The target is a response regulator from Flavobacteriaceae, or possibly one domain of it.

Target sequence: MMKKPLQYIIIDDDQTNNLICSHVIKKFNSNAQVLLFQDPEEALESFLNKNEEKLIGKKQTVVFLDLNMPSISGWEFLEALEKNKPEILSHVEIYILSSSIEDFSEQLKRYPYLAGFLSKPLTKHNLQEIALTKGNSFRGFN

The starting design is a 74-residue minibinder: QSSSSSSSSSSSEIERKRERVSRQIRSYLILKREFEEEEEEGGENGDDKEETLALLEFLAEALIRKIEELARLQ

Predicted starting complex, target first:
Amino acid sequence: MMKKPLQYIIIDDDQTNNLICSHVIKKFNSNAQVLLFQDPEEALESFLNKNEEKLIGKKQTVVFLDLNMPSISGWEFLEALEKNKPEILSHVEIYILSSSIEDFSEQLKRYPYLAGFLSKPLTKHNLQEIALTKGNSFRGFN
Amino acid sequence: QSSSSSSSSSSSEIERKRERVSRQIRSYLILKREFEEEEEEGGENGDDKEETLALLEFLAEALIRKIEELARLQ
């Protein structure tokens, strides 16, 4: 069974990746909201705001998070959420979307709430796998 | 006299820009290949096809400009 998330949030300073993600996601689910953050500090402020209900609400939300960003890294973004608003981590599915093929096994132990690691560019196959996973388990990285 | 764009970029900054453009080219080629495979399989046509082609053309042109810019920094 396939459950398509209703909202996708992309946090990446690379405009090329943001355009690709937006296109691929809209093609996969034309009813989904796609939110693009080129500035990870702006994204962080939106997540930590008392009004995060406007951002997350009751939508099934998937986040694609880049690691190498100039102002704050993807790891620093995750640590800021853990420190300041850990409850939000149980309301969103966060995938790292990385340009490199690295072994993330140590990071999986440190950040067990991460839903997974994907290689750029985001593909239809990635979205199909995510939709199947949500059909079996809404939360949980295993 | 018209001023040229800043050329105060360091050697490591130029390499970082080159690596970023290289990754963007790879992403473009993967997207293009997936589109071509969908065309060979006789996928649904229409607005989605035209939007994908427009995106591919936009990305290609933007990447060419970035490559030309990097060549001027060398």

The site combines helical target residues (T16, L19, I20, H23, V24, K27, K124 and H125) with loop residues (D13, D14, S99 and K120 to T123). The binder meets it with two helices joined by a loop, and every change below is made in the binder. All structures and outcomes are computed, so they may differ from real binding. Each mutant is built on the running best and compared with it, beginning with the starting design.

Q: What does Q24→K + E34→K + L59→I do?

A: It is predicted to be strongly deleterious. In the starting design, binder Q24 hydrogen-bonds to target D14 and touches T16, E34 rests against target T123, and L59 meets target I20. The mutant cannot be placed reliably, so its new contacts are unknown and no single change can be blamed.

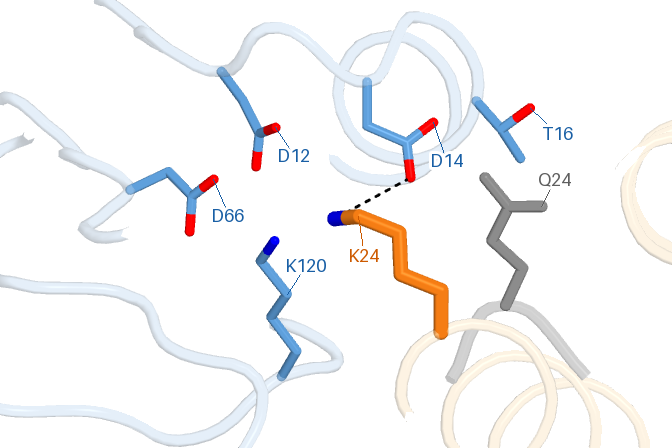
Q24→K near target D14, T16 and K120, with the old side chain in gray, the new one in orange and target residues in blue. These views use one predicted model apiece and draw its polar contacts as dashes; the text follows the consensus of the predictions, so the two can differ.

Q: How does E39→L fare?

A: Predicted binding weakens sharply. Binder E39, in the first helix, has no lasting contact with the target, yet leucine here leaves the complex without a dependable arrangement. The contacts do not explain this.

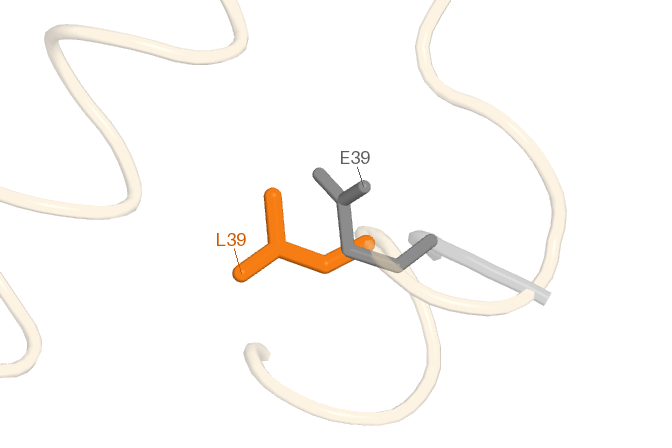
E39→L, with no target residue near enough to be drawn.

Q: What follows from E38→L + L55→G + L59→F?

A: The combination is predicted to be highly deleterious. Binder E38 forms a salt bridge with target K27, while L55 and L59 lie against target H23 and I20. Leucine cannot make that bridge, glycine removes a side chain and tends to loosen helices, and phenylalanine needs more room. Any of these could matter, but the mutant's position is too uncertain to tell.

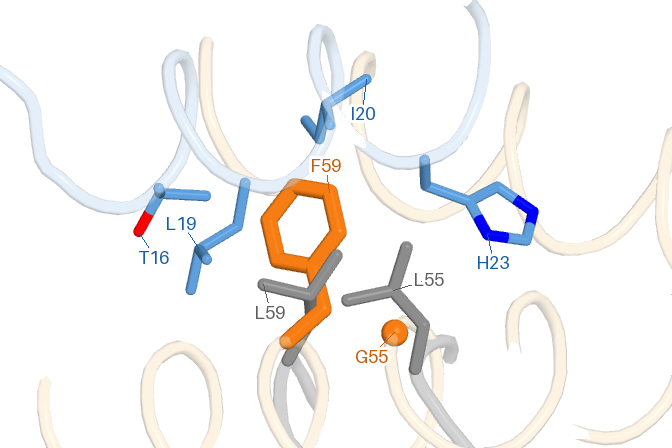
L59→F and L55→G beside target T16, L19, I20 and H23.

Q: What about G43→E + D48→Q?

A: This pair is predicted to strengthen binding, and the mutant becomes the running best. Binder D48, in the second helix, only grazes target K27. The longer, neutral glutamine lies against that lysine and hydrogen-bonds to its backbone. Loop position 43 makes no steady contact as either residue. The added reach at 48 is a plausible cause, although neither change is tested alone.

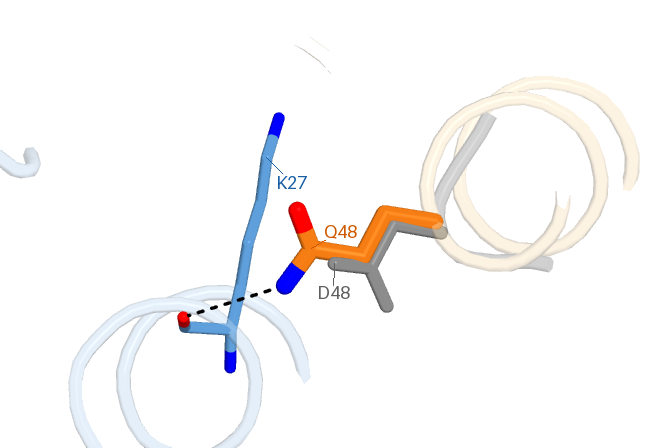
D48→Q next to target K27.

Q: Where does R20→K + Q48→E + L55→A lead?

A: It is expected to weaken binding greatly, and no trustworthy complex emerges. Binder R20 forms salt bridges with target D13 and D14, Q48 holds target K27, and L55 covers target H23. Lysine is shorter than arginine, glutamate lacks glutamine's hydrogen-bond donor, and alanine offers little surface, but their effects cannot be separated here.

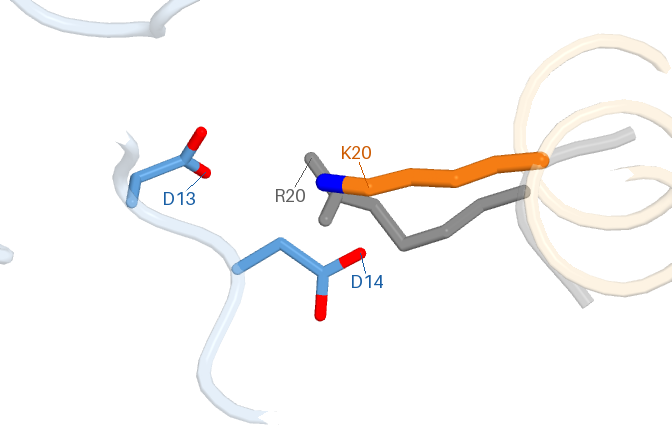
R20→K with target D13 and D14.

Q: What is the effect of R23→L + E51→T + L55→T?

A: The predicted effect is strongly deleterious. The binder shifts on the target, and its position 23 trades contact with target S99 for K120. Binder T55 still meets target H23, but position 51 loses its faint touch there and T52 loses its hydrogen bond to that histidine. Threonine is less suited to helices than the residues it replaces, which may contribute.

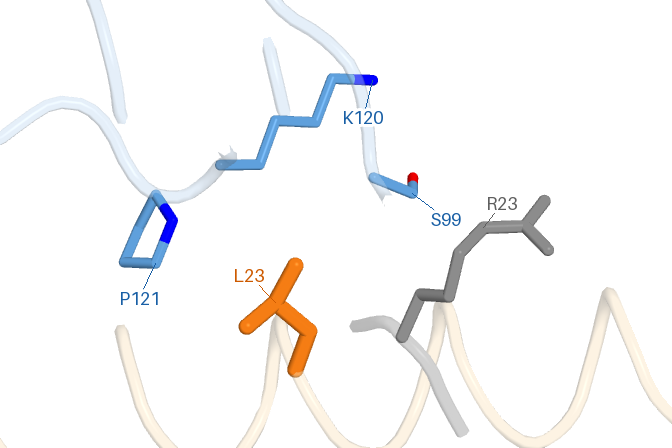
R23→L among target S99, K120 and P121.

Q: How does the design respond to R20→H + I30→M + E51→H?

A: A large loss of binding is predicted. Histidine is short and mostly uncharged, an unlikely stand-in for binder R20 against target D13 and D14. The other changes alter binder I30, which sits on target P121, and E51, which brushes target H23. With the mutant's placement unresolved, the cause stays open.

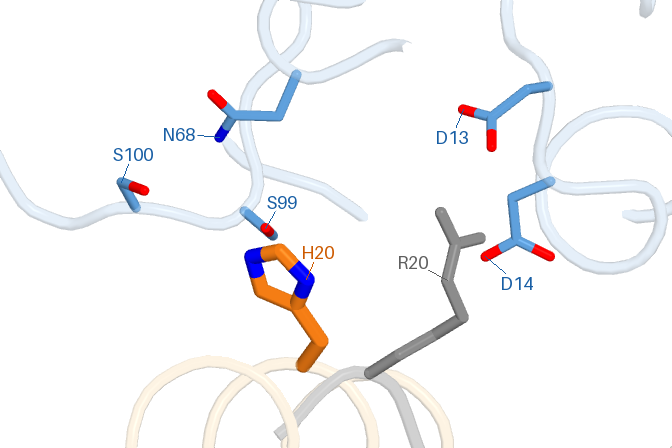
R20→H near target D13, D14 and S99.

Q: What does R20→K do by itself?

A: It is predicted to weaken binding severely. Despite keeping the charge, the lysine holds neither target D13 nor D14. Binder Q24 also loses its hydrogen bond to target D14 and its contact with T16, and new contact between binder L31 and target I20 does not compensate. In this design, arginine's long reach and broad charged tip seem to secure the neighboring contacts too.

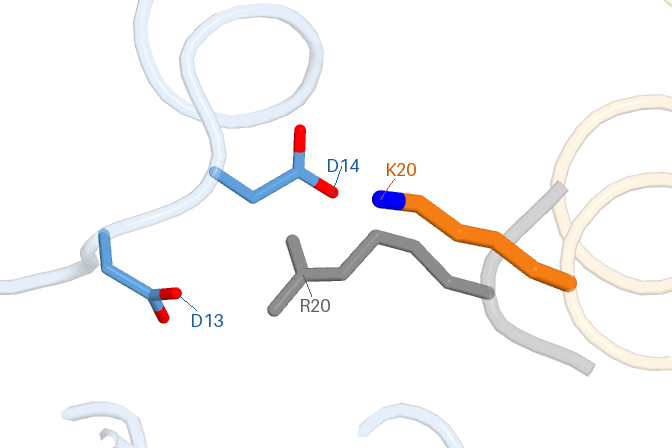
R20→K opposite target D13 and D14.

Q: What comes of L31→Y + E51→A?

A: The pair is predicted to be neutral, so the running best stands. Binder L31, in the first helix, hardly reaches target I20 and V24, whereas tyrosine lies against both and hydrogen-bonds to target H23. Binder E34 and L59 gain contact with target T123 and T16, respectively, while position 51 still just skims target H23. The extra contacts bring no net gain, for reasons they do not reveal.

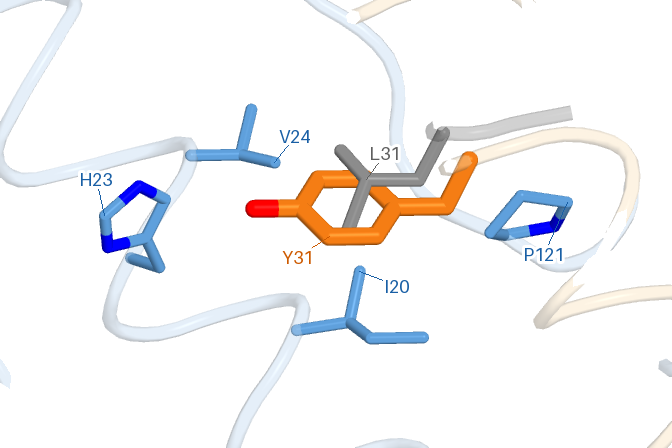
L31→Y facing target I20, H23, V24 and P121.

Q: How does R20→P + I30→L + F58→M turn out?

A: The prediction is strongly deleterious, with no reliable binding position. Proline cannot reproduce binder R20's salt bridges to target D13 and D14, and it tends to break helices. That makes it a likely culprit, though the side chains resting on target P121 (binder I30) and target L19 (binder F58) change as well.

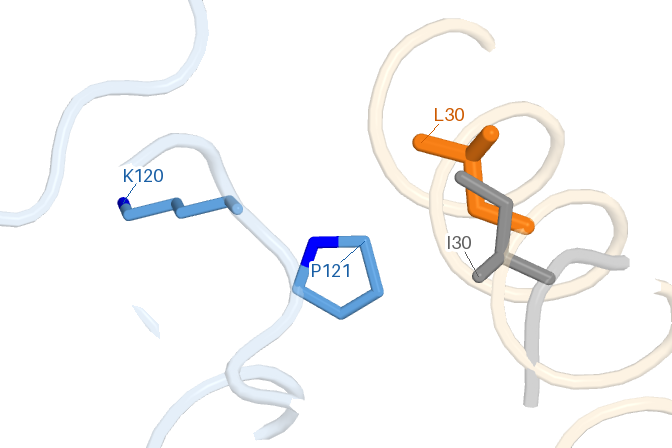
I30→L beside target K120 and P121.

Q: What happens with E51→F + F58→L?

A: Binding is predicted to be much weaker. Binder F51 makes fuller contact with target H23 than glutamate does, but the smaller L58 loses the hold that phenylalanine has on target L19. Uncovering that hydrophobic residue may cost more than the new ring gains, or the ring may itself be unfavorable.

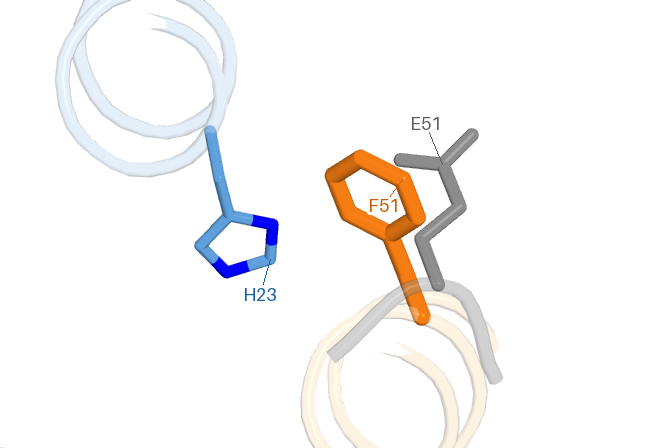
E51→F next to target H23.

Q: What does L31→F do?

A: It is predicted to be beneficial and gives a new running best. Where leucine makes only glancing contact, phenylalanine fits against target I20, H23 and V24. Binder E34, L55 and L59 also gain contact with target T123, L19 and T16, respectively.

This change is isolated, so the credit is its own: a broad nonpolar ring appears to suit this largely hydrophobic patch. Tyrosine reaches the same residues without a predicted gain, perhaps because its hydroxyl is costly to bury, but E51→A clouds that comparison.

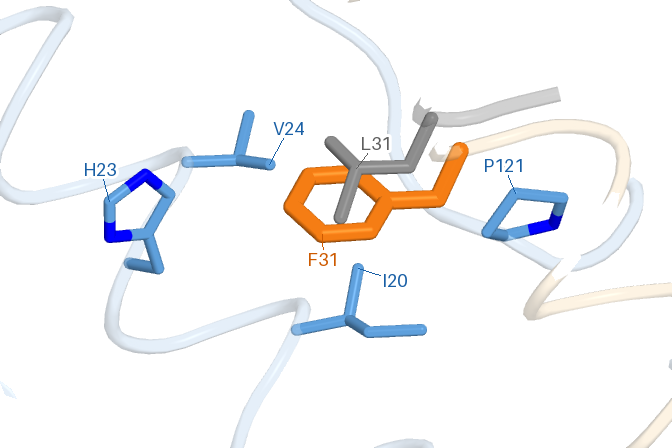
L31→F facing target I20, H23, V24 and P121.

Q: With F31 in place, what does E39→L do?

A: Again it is predicted to be highly deleterious. Binder E39 still has no stable partner on the target, and the mutant's placement is again uncertain. The contacts give no reason, though an effect on the binder's own shape is possible.

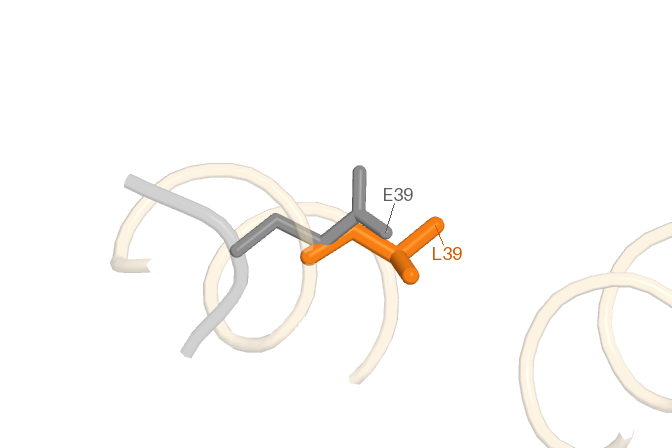
E39→L laid onto the earlier design's pose, with no target residue close enough to draw.

Q: How does R20→K + L55→M compare?

A: It is predicted to weaken binding. Here binder K20, like the arginine it replaces, forms a salt bridge with target D13 and touches D14. Methionine keeps leucine's contacts with target L19 and H23, and binder L59 gains contact with target L19. Nothing in these contacts accounts for the decline.

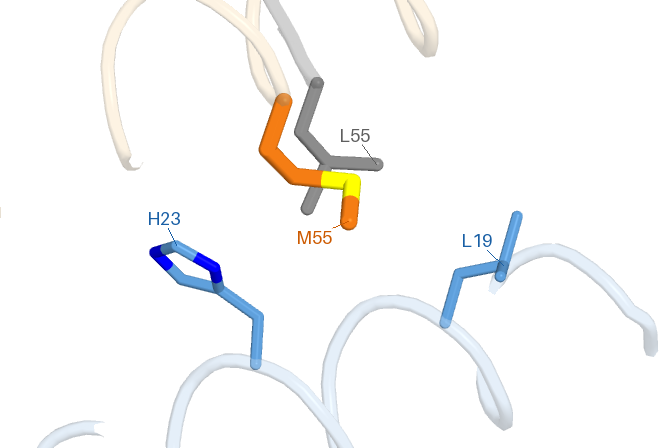
L55→M against target L19 and H23.

Q: What is the result of F35→N?

A: The change is predicted to be severely deleterious, and the complex becomes poorly defined. Binder F35, in the first helix, has no steady target contact to lose. Its ring may support the binder's own fold, a role that small, polar asparagine would fill badly.

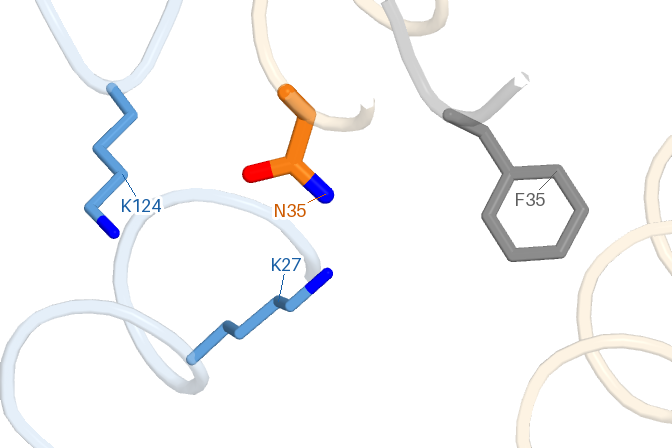
F35→N laid onto the earlier design's pose, near target K27 and K124.

Q: What about R20→K + R23→N + E44→L?

A: Together they are predicted to strengthen binding, and all three pass into the running best. Binder K20 keeps the salt bridge with target D13 and the contact with D14, while N23 meets target S99 as arginine does. In the loop, L44 lightly touches target K27, where glutamate has no steady contact.

Such small differences do not explain the gain or assign it to one change. Lysine at 20 does appear to depend on its surroundings, since it holds target D13 here and in the earlier mutant containing F31, but lets go in the single mutant with L31.

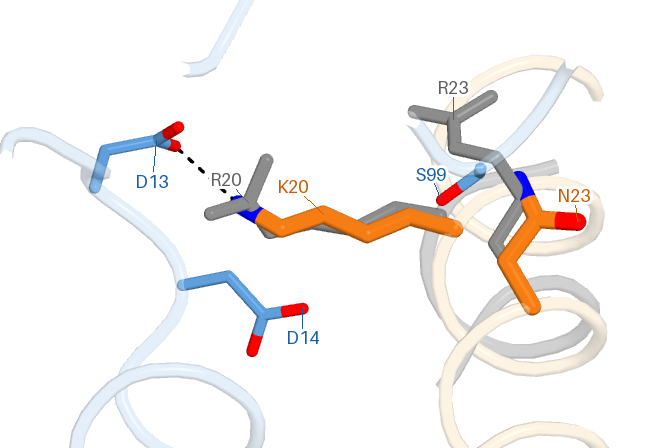
R20→K and R23→N with target D13, D14 and S99.

Q: What does I30→Y + E34→Y + T52→S bring?

A: A steep drop in binding is predicted. Binder E34 rests on target T123 and hydrogen-bonds to the backbone of K124, and tyrosine does neither. Serine at 52 loses threonine's hydrogen bond to target H23 and scarcely reaches it. Binder Y30 still meets target P121, but binder S27 no longer does. These losses probably add up.

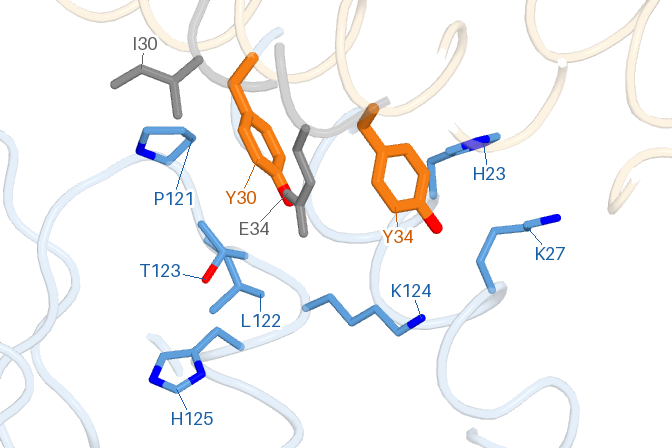
E34→Y and I30→Y near target P121, T123 and K124.

Q: How does F31→Y + E34→W fare?

A: This pair is predicted to be strongly deleterious. Binder Y31 keeps contact with target I20 and V24 and hydrogen-bonds to H23, but no longer lies snugly against that histidine. Binder W34 touches target V24 and K124, giving up glutamate's backbone hydrogen bond and its contact with target T123. Since the earlier Y31 mutant is predicted to be neutral, position 34 is the likelier problem, though it is not isolated.

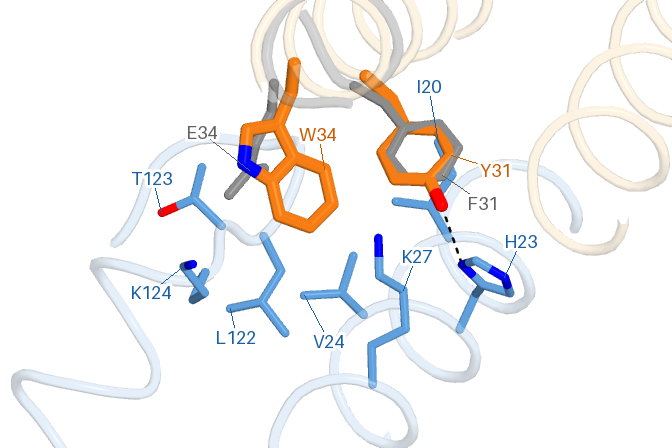
F31→Y and E34→W among target I20, H23, V24, T123 and K124.

The best design overall carries R20→K + R23→N + L31→F + G43→E + E44→L + D48→Q. It is predicted to bind far more strongly than the starting design, with a confidently modelled interface.

Final sequence: QSSSSSSSSSSSEIERKREKVSNQIRSYLIFKREFEEEEEEGELNGDQKEETLALLEFLAEALIRKIEELARLQ

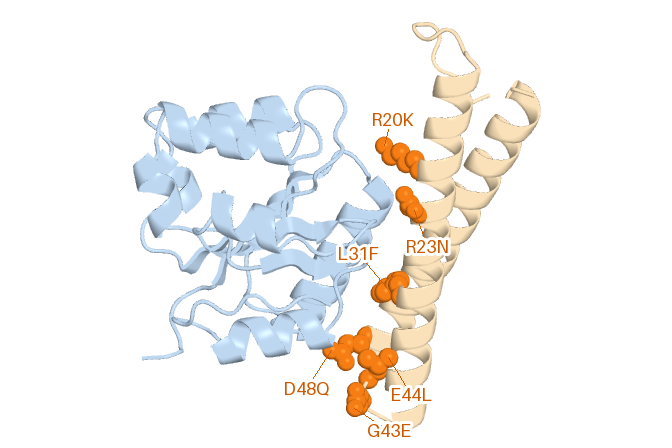
The final complex, with the target in pale blue, the binder in pale orange and side chains that differ from the start as orange spheres.

For this target, the predictions favor a nonpolar center flanked by polar contacts. The clearest preference is phenylalanine at binder position 31, against target I20, H23 and V24. On the second helix, binder L55, F58 and L59 cover target T16, L19, I20 and H23, while T52 hydrogen-bonds to that histidine. Binder S27 and I30 sit on target P121.

At the acidic edge, the favored designs put a positive side chain at binder position 20 to pair with target D13, and glutamine at 24 to hydrogen-bond to target D14. Arginine at 20 keeps its bridge both with and without F31, whereas lysine depends on context. Binder N23 lies against target S99.

At the basic edge, the predictions favor glutamates and a long polar side chain. In the final design, binder E34 hydrogen-bonds to the backbone of target K124, E38 forms salt bridges with target K27 and K124, E43 now pairs with target K124, and Q48 rests against target K27.

The predictions argue against bulky rings at binder position 34, smaller residues at 52, 55 or 58, and histidine or proline at 20, although all of these are tested only alongside other changes. The evidence is more direct against E39→L and F35→N: each alone is predicted to be strongly deleterious, so a residue without a steady target contact is not necessarily free to change.